# Fitting a nanobody to a four-helix bundle

A leucine on one helix of the target, a four-helix bundle protein from Bacteroidota, lay in a cradle of nanobody aromatic rings. On one side of it ran the target's extended N-terminal segment, and on the other was a charged patch of arginines and glutamates.

Target sequence: MNTERLPKEQFAELFRQRTKRLALDVIKFSKQLPKTEEAVIMKRQLLRSATSVAANYRAACRARSSAEFYAKLSIVVEEADESLFWLELLEESGTTSAVSVQALKQEFTEVLSTMAKARKSMSN

Starting nanobody: QLQLVESGGGLVQAGGSLRLSCTASGSTTFMGWFRQGPGKEREFVAYIRISTGTTYYADSVKGRFTISRDNAKNTLYLQMNSLKSEDTAVYYCAASRSPNGDYFVWGKGTRVTVSS

That leucine was L14 of the target, with residues numbered sequentially along each chain and not by an antibody scheme. Every complex here was modelled and every outcome predicted, not measured. Each mutant was made from and compared with the baseline, the best design up to that point.

## 1. F30N

With F30N, the nanobody was predicted to grip the target far less well. Its F30, in the first binding loop, had rested against target R18, and the mutant could not be placed reliably. A small, polar asparagine probably could not replace the broad face that a ring offers an arginine.

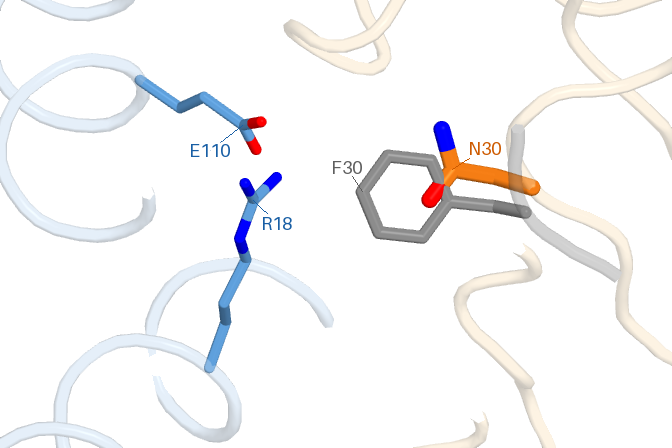
F30N near target R18 and E110, with the old side chain gray, the new one orange and target residues blue. In every panel, a dashed line is a polar contact in that particular model; the text follows the consensus of the predictions, so the two can differ.

## 2. R49F

Predicted binding of the R49F mutant was severely impaired. Binder R49 had formed salt bridges with target E107 and E110, despite lying near the positive target R18. The new complex was uncertain, but losing the attraction to the glutamates likely outweighed any relief from repulsion.

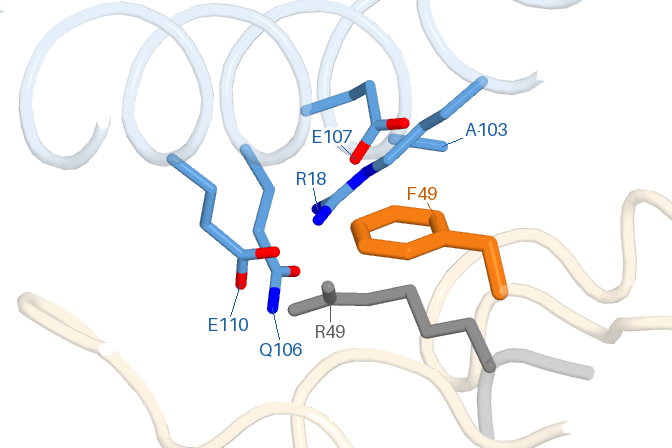
R49F beside target R18, E107 and E110.

## 3. Y56Q

Y56Q against the baseline gave a large predicted advantage to the baseline. Binder Y56 had lain across target Q17, R18 and R21 and hydrogen-bonded to target E107. No dependable arrangement emerged with glutamine, which can form hydrogen bonds but presumably covered those long side chains poorly.

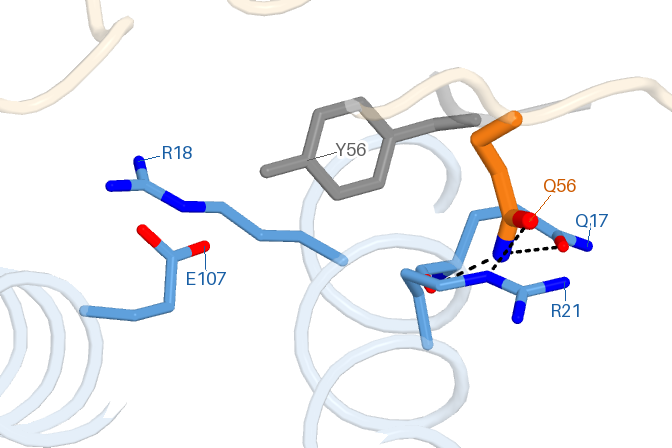
Y56Q among target Q17, R18, R21 and E107.

## 4. F104E

F104E, in the third binding loop, strongly disfavored binding in the prediction. Binder F104 had paired its backbone with target E4 while its ring touched target L6 and L14. Burying a charge between leucines would be costly, a plausible explanation although the mutant's position was unresolved.

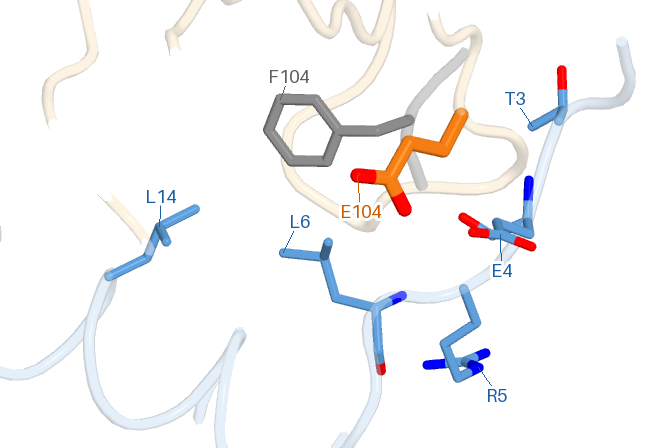
F104E laid onto the baseline pose, near target E4, L6 and L14.

## 5. F30T+Y103Q

The F30T+Y103Q mutant was expected to bind far less avidly than the baseline. It gave up the ring against target R18 together with binder Y103, which had lain along target T3, E4 and R5 and hydrogen-bonded to that arginine. With no trustworthy structure, the loss could not be divided between the mutations.

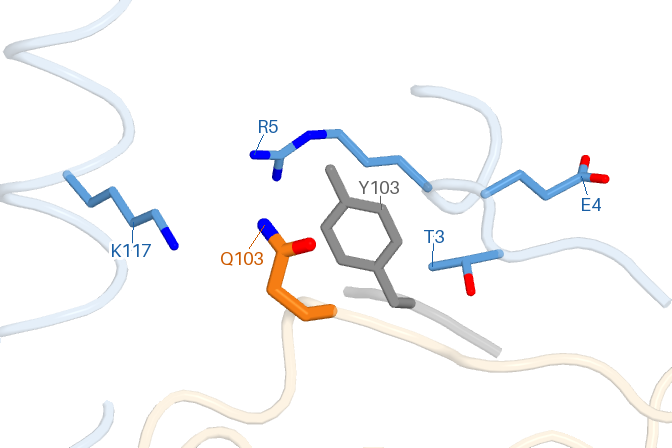
Y103Q alongside target T3, E4, R5 and K117.

## 6. D102N+F104V

With D102N+F104V, the modelled grip was much weaker. Binder D102 had formed salt bridges with target R5 and K117, which neutral asparagine cannot make, and valine has less reach than phenylalanine toward target L6 and L14. Either change could have mattered, and the mutant's contacts remained uncertain.

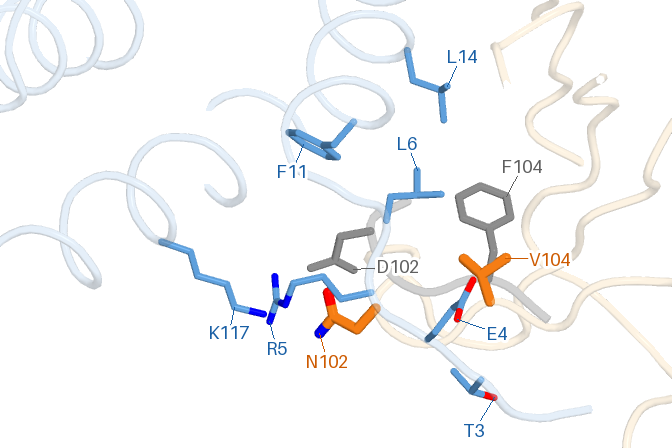
D102N+F104V laid onto the baseline pose, near target R5, L6, L14 and K117.

## 7. F30M+F104M

In computed binding, F30M+F104M was impaired. Methionine kept both binder positions hydrophobic but replaced the rings against target R18, L6 and L14 with flexible chains. This suggested that shape mattered at one or both positions, though there was no reliable model to show it.

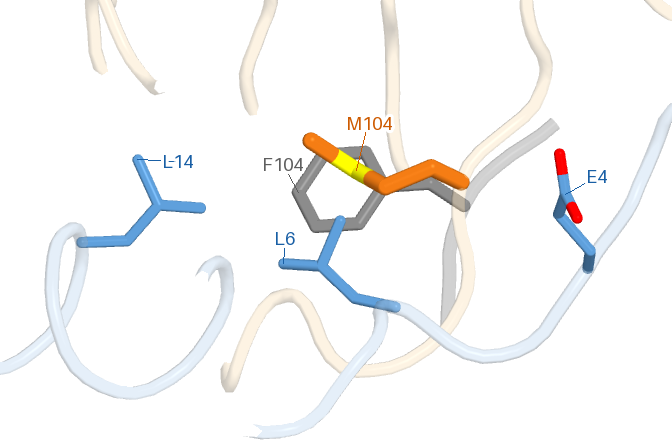
F104M near target E4, L6 and L14.

## 8. T54Q

Between T54Q and the baseline, the predicted advantage went to the baseline. Binder T54, in the second binding loop, had leaned on target R21. The longer, more flexible glutamine may have fitted less neatly, but its placement was too uncertain for contacts to explain the loss.

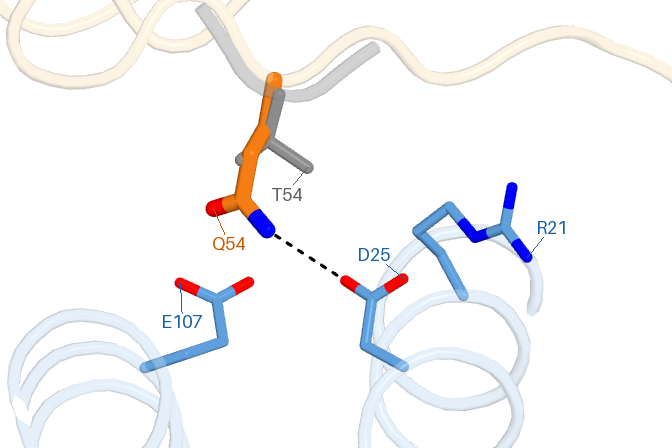
T54Q near target R21, D25 and E107.

## 9. Y47I

Y47I was computed to disfavor binding heavily. Binder Y47, in the framework, had both touched target L14 and hydrogen-bonded to its backbone. The mutant found no convincing fit, perhaps because isoleucine has neither the reach of the ring nor its hydroxyl.

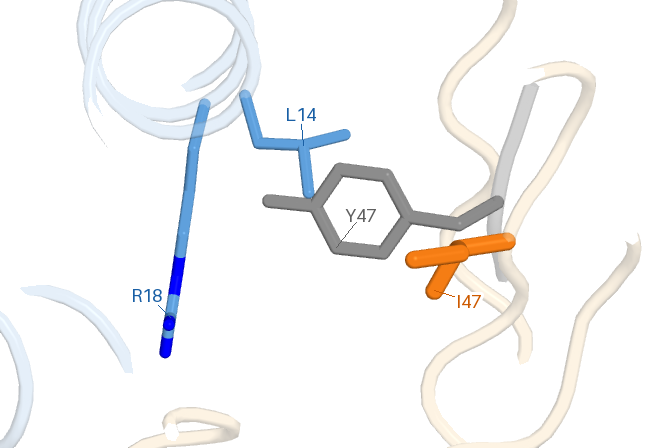
Y47I beside target L14 and R18.

## 10. D102V

The D102V mutant was expected to bind more avidly, and it became the baseline. Valine kept the contact with target F11 but lost the salt bridges to target R5 and K117 and, in this model, a backbone hydrogen bond to target L6. A compact hydrophobic group may have suited the neighboring ring better than aspartate, whose salt bridges need not have repaid the cost of shedding water.

Elsewhere, binder R42 settled against target Q10, and binder N100 traded packing with target T114 for a backbone hydrogen bond to target R18. Binder Y47 lost its hydrogen bond to target L14, and binder Y56 left target Q17.

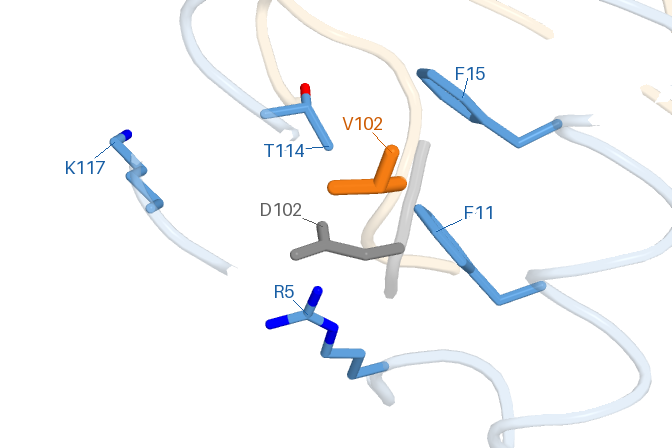
D102V among target R5, F11, T114 and K117.

## 11. R49W

With R49W, the nanobody was predicted to hold the target far more loosely than the new baseline did. Tryptophan could not supply arginine's salt bridges to target E107 and E110, and no clear binding mode appeared. A larger ring seemed no substitute for charge.

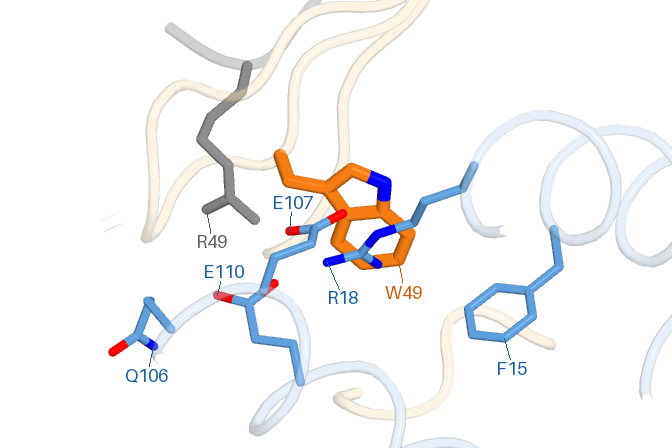
R49W near target R18, E107 and E110.

## 12. R49Y

Modelled binding of R49Y was greatly impaired. A tyrosine hydroxyl can donate a hydrogen bond to glutamate, but that apparently fell short of arginine's attraction to target E107 and E110. This complex was also too uncertain to interpret in detail.

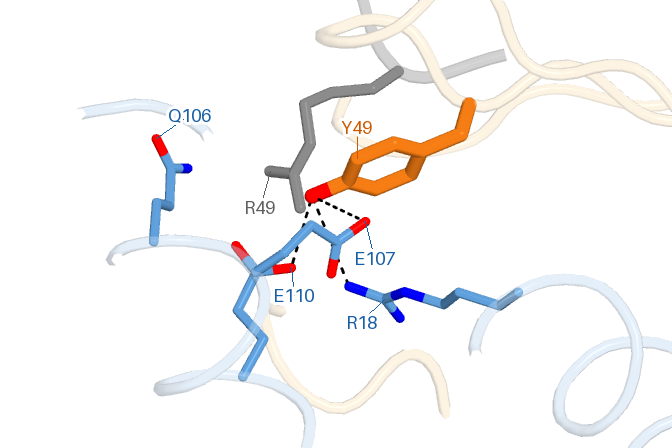
R49Y near target R18, Q106, E107 and E110.

## 13. F104W

F104W against the baseline gave a large predicted advantage to the mutant, so it was carried forward with D102V. In the baseline, binder F104 had touched target L6 but no longer L14. Tryptophan reached both and kept the backbone pairing with target E4, suggesting that its larger ring system filled the space between the leucines better.

Binder Y47 regained its hydrogen bond to target L14, and binder Y56 returned to target Q17. Binder R42 exchanged packing with target Q10 for a salt bridge to target E4, while binder N100 lost its bond to target R18.

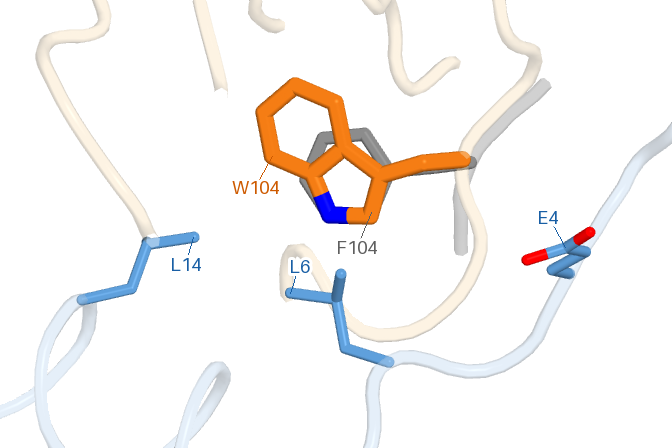
F104W beside target E4, L6 and L14.

## 14. V102Y+W104H

V102Y+W104H strongly disfavored predicted binding. In the baseline, binder V102 touched target R5 and F11 and was again paired with the backbone of target L6, while binder W104 spanned the leucines. Tyrosine may have crowded its site, or histidine underfilled its own. The mutant gave no firm structure to distinguish these possibilities.

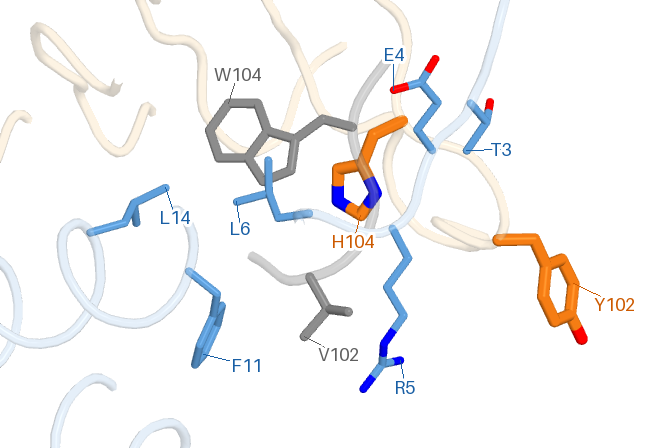
V102Y+W104H laid onto the baseline pose, near target R5, L6, F11 and L14.

## 15. P99S+G101L

The P99S+G101L mutant was expected to bind more avidly, and both mutations joined the baseline. Binder S99 preserved proline's backbone hydrogen bond to target R18 and its contact with target E110. Binder G101 had only grazed target L6 and F11, whereas leucine sat against the F11 ring. Added hydrophobic contact was a plausible contribution, as was altered loop flexibility, but neither mutation was tested alone.

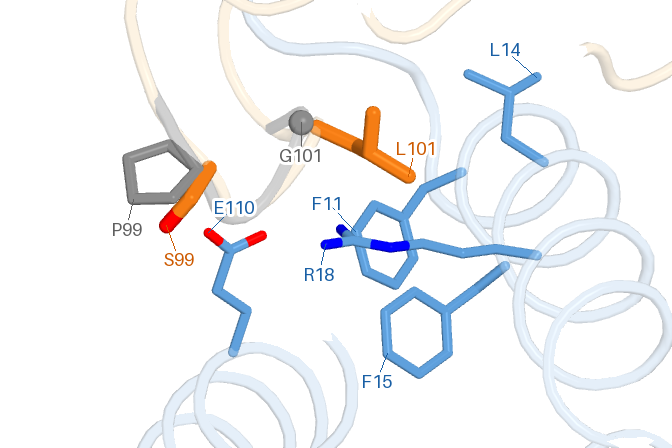
P99S+G101L near target F11, L14, R18 and E110.

## 16. W104H

With W104H alone, the predicted grip weakened sharply. Histidine retained the backbone bond to target E4 and the contact with target L6, but did not reach target L14. Binder F34 also lost touch with that leucine, binder Y47 lost its hydrogen bond to it, and binder L101 left target F11.

New contacts from binder F34 and R42 to target Q10, and a hydrogen bond from binder Y56 to target E107, evidently did not compensate. The smaller, more polar ring appeared to loosen the surrounding hydrophobic cluster.

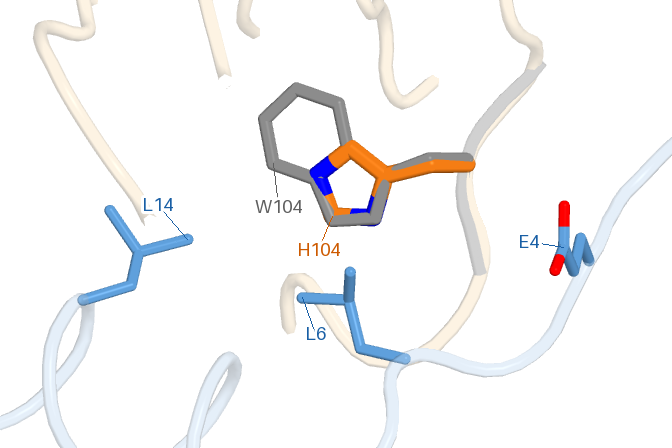
W104H beside target E4, L6 and L14.

## 17. Y47R+Y56L

Computed binding of Y47R+Y56L was badly impaired, and its geometry was unsettled. Binder Y47 had engaged target L14, and binder Y56 had covered target Q17, R18 and R21. Arginine may have been unwelcome near the target's L14 and R18, and leucine lacks a flat face, but their separate effects were unknown.

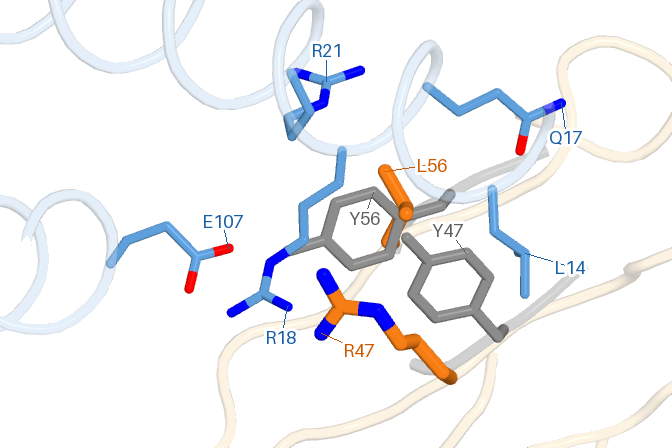
Y47R+Y56L among target L14, Q17, R18 and R21.

## 18. R49K

R49K against the baseline was roughly a tie in predicted binding, and arginine was retained. Lysine kept the salt bridges to target E107 and E110 and remained near target R18. Binder F34 gained contact with target Q10, and binder L101 with target L14, without evident benefit. Positive charge seemed to matter more than which side chain carried it.

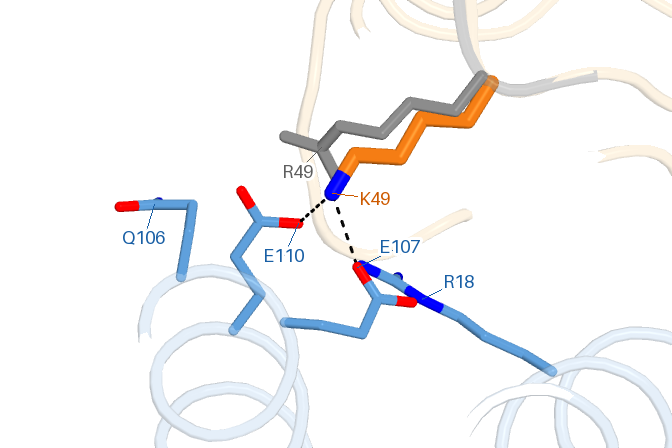
R49K beside target R18, E107 and E110.

## What this target wants from a binder

The best design was D102V+F104W+P99S+G101L, predicted to bind far better than the starting nanobody and modelled with a confident interface. All its mutations lay in the third binding loop.

Final sequence: QLQLVESGGGLVQAGGSLRLSCTASGSTTFMGWFRQGPGKEREFVAYIRISTGTTYYADSVKGRFTISRDNAKNTLYLQMNSLKSEDTAVYYCAASRSSNLVYWVWGKGTRVTVSS

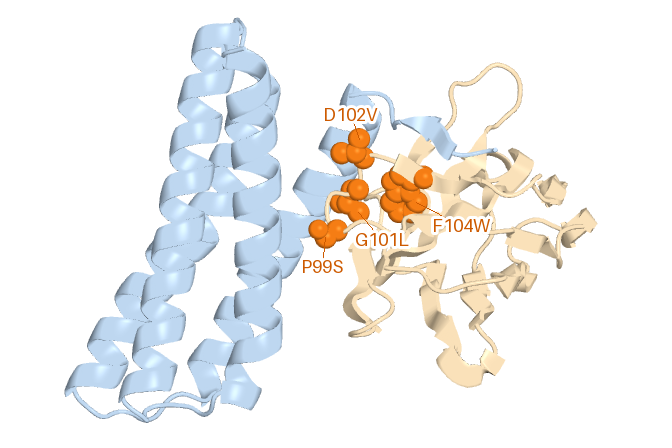
The whole final complex, with the target pale blue, the binder pale orange and the side chains changed from the start as orange spheres.

The predictions favored close hydrophobic packing around target L6, F11 and L14. Binder position 104 did best with a large aromatic, tryptophan, spanning both leucines while its backbone paired with the target's N-terminal strand. Beside target F11, compact valine was preferred to aspartate at binder position 102, and leucine at 101 was favored in combination with serine at 99.

At the charged patch, the predictions called for arginine or lysine at binder position 49, facing target E107 and E110. They also favored keeping the rings of binder F30 and Y56 against the target's arginines, the small binder T54 beside target R21, and binder Y47 with its hydrogen bond to the backbone of target L14.

The changes to avoid, on these predictions, were an aromatic in place of the positive charge at binder position 49, an acidic or smaller polar side chain at 104, and the loss of the rings at 30, 47 and 56.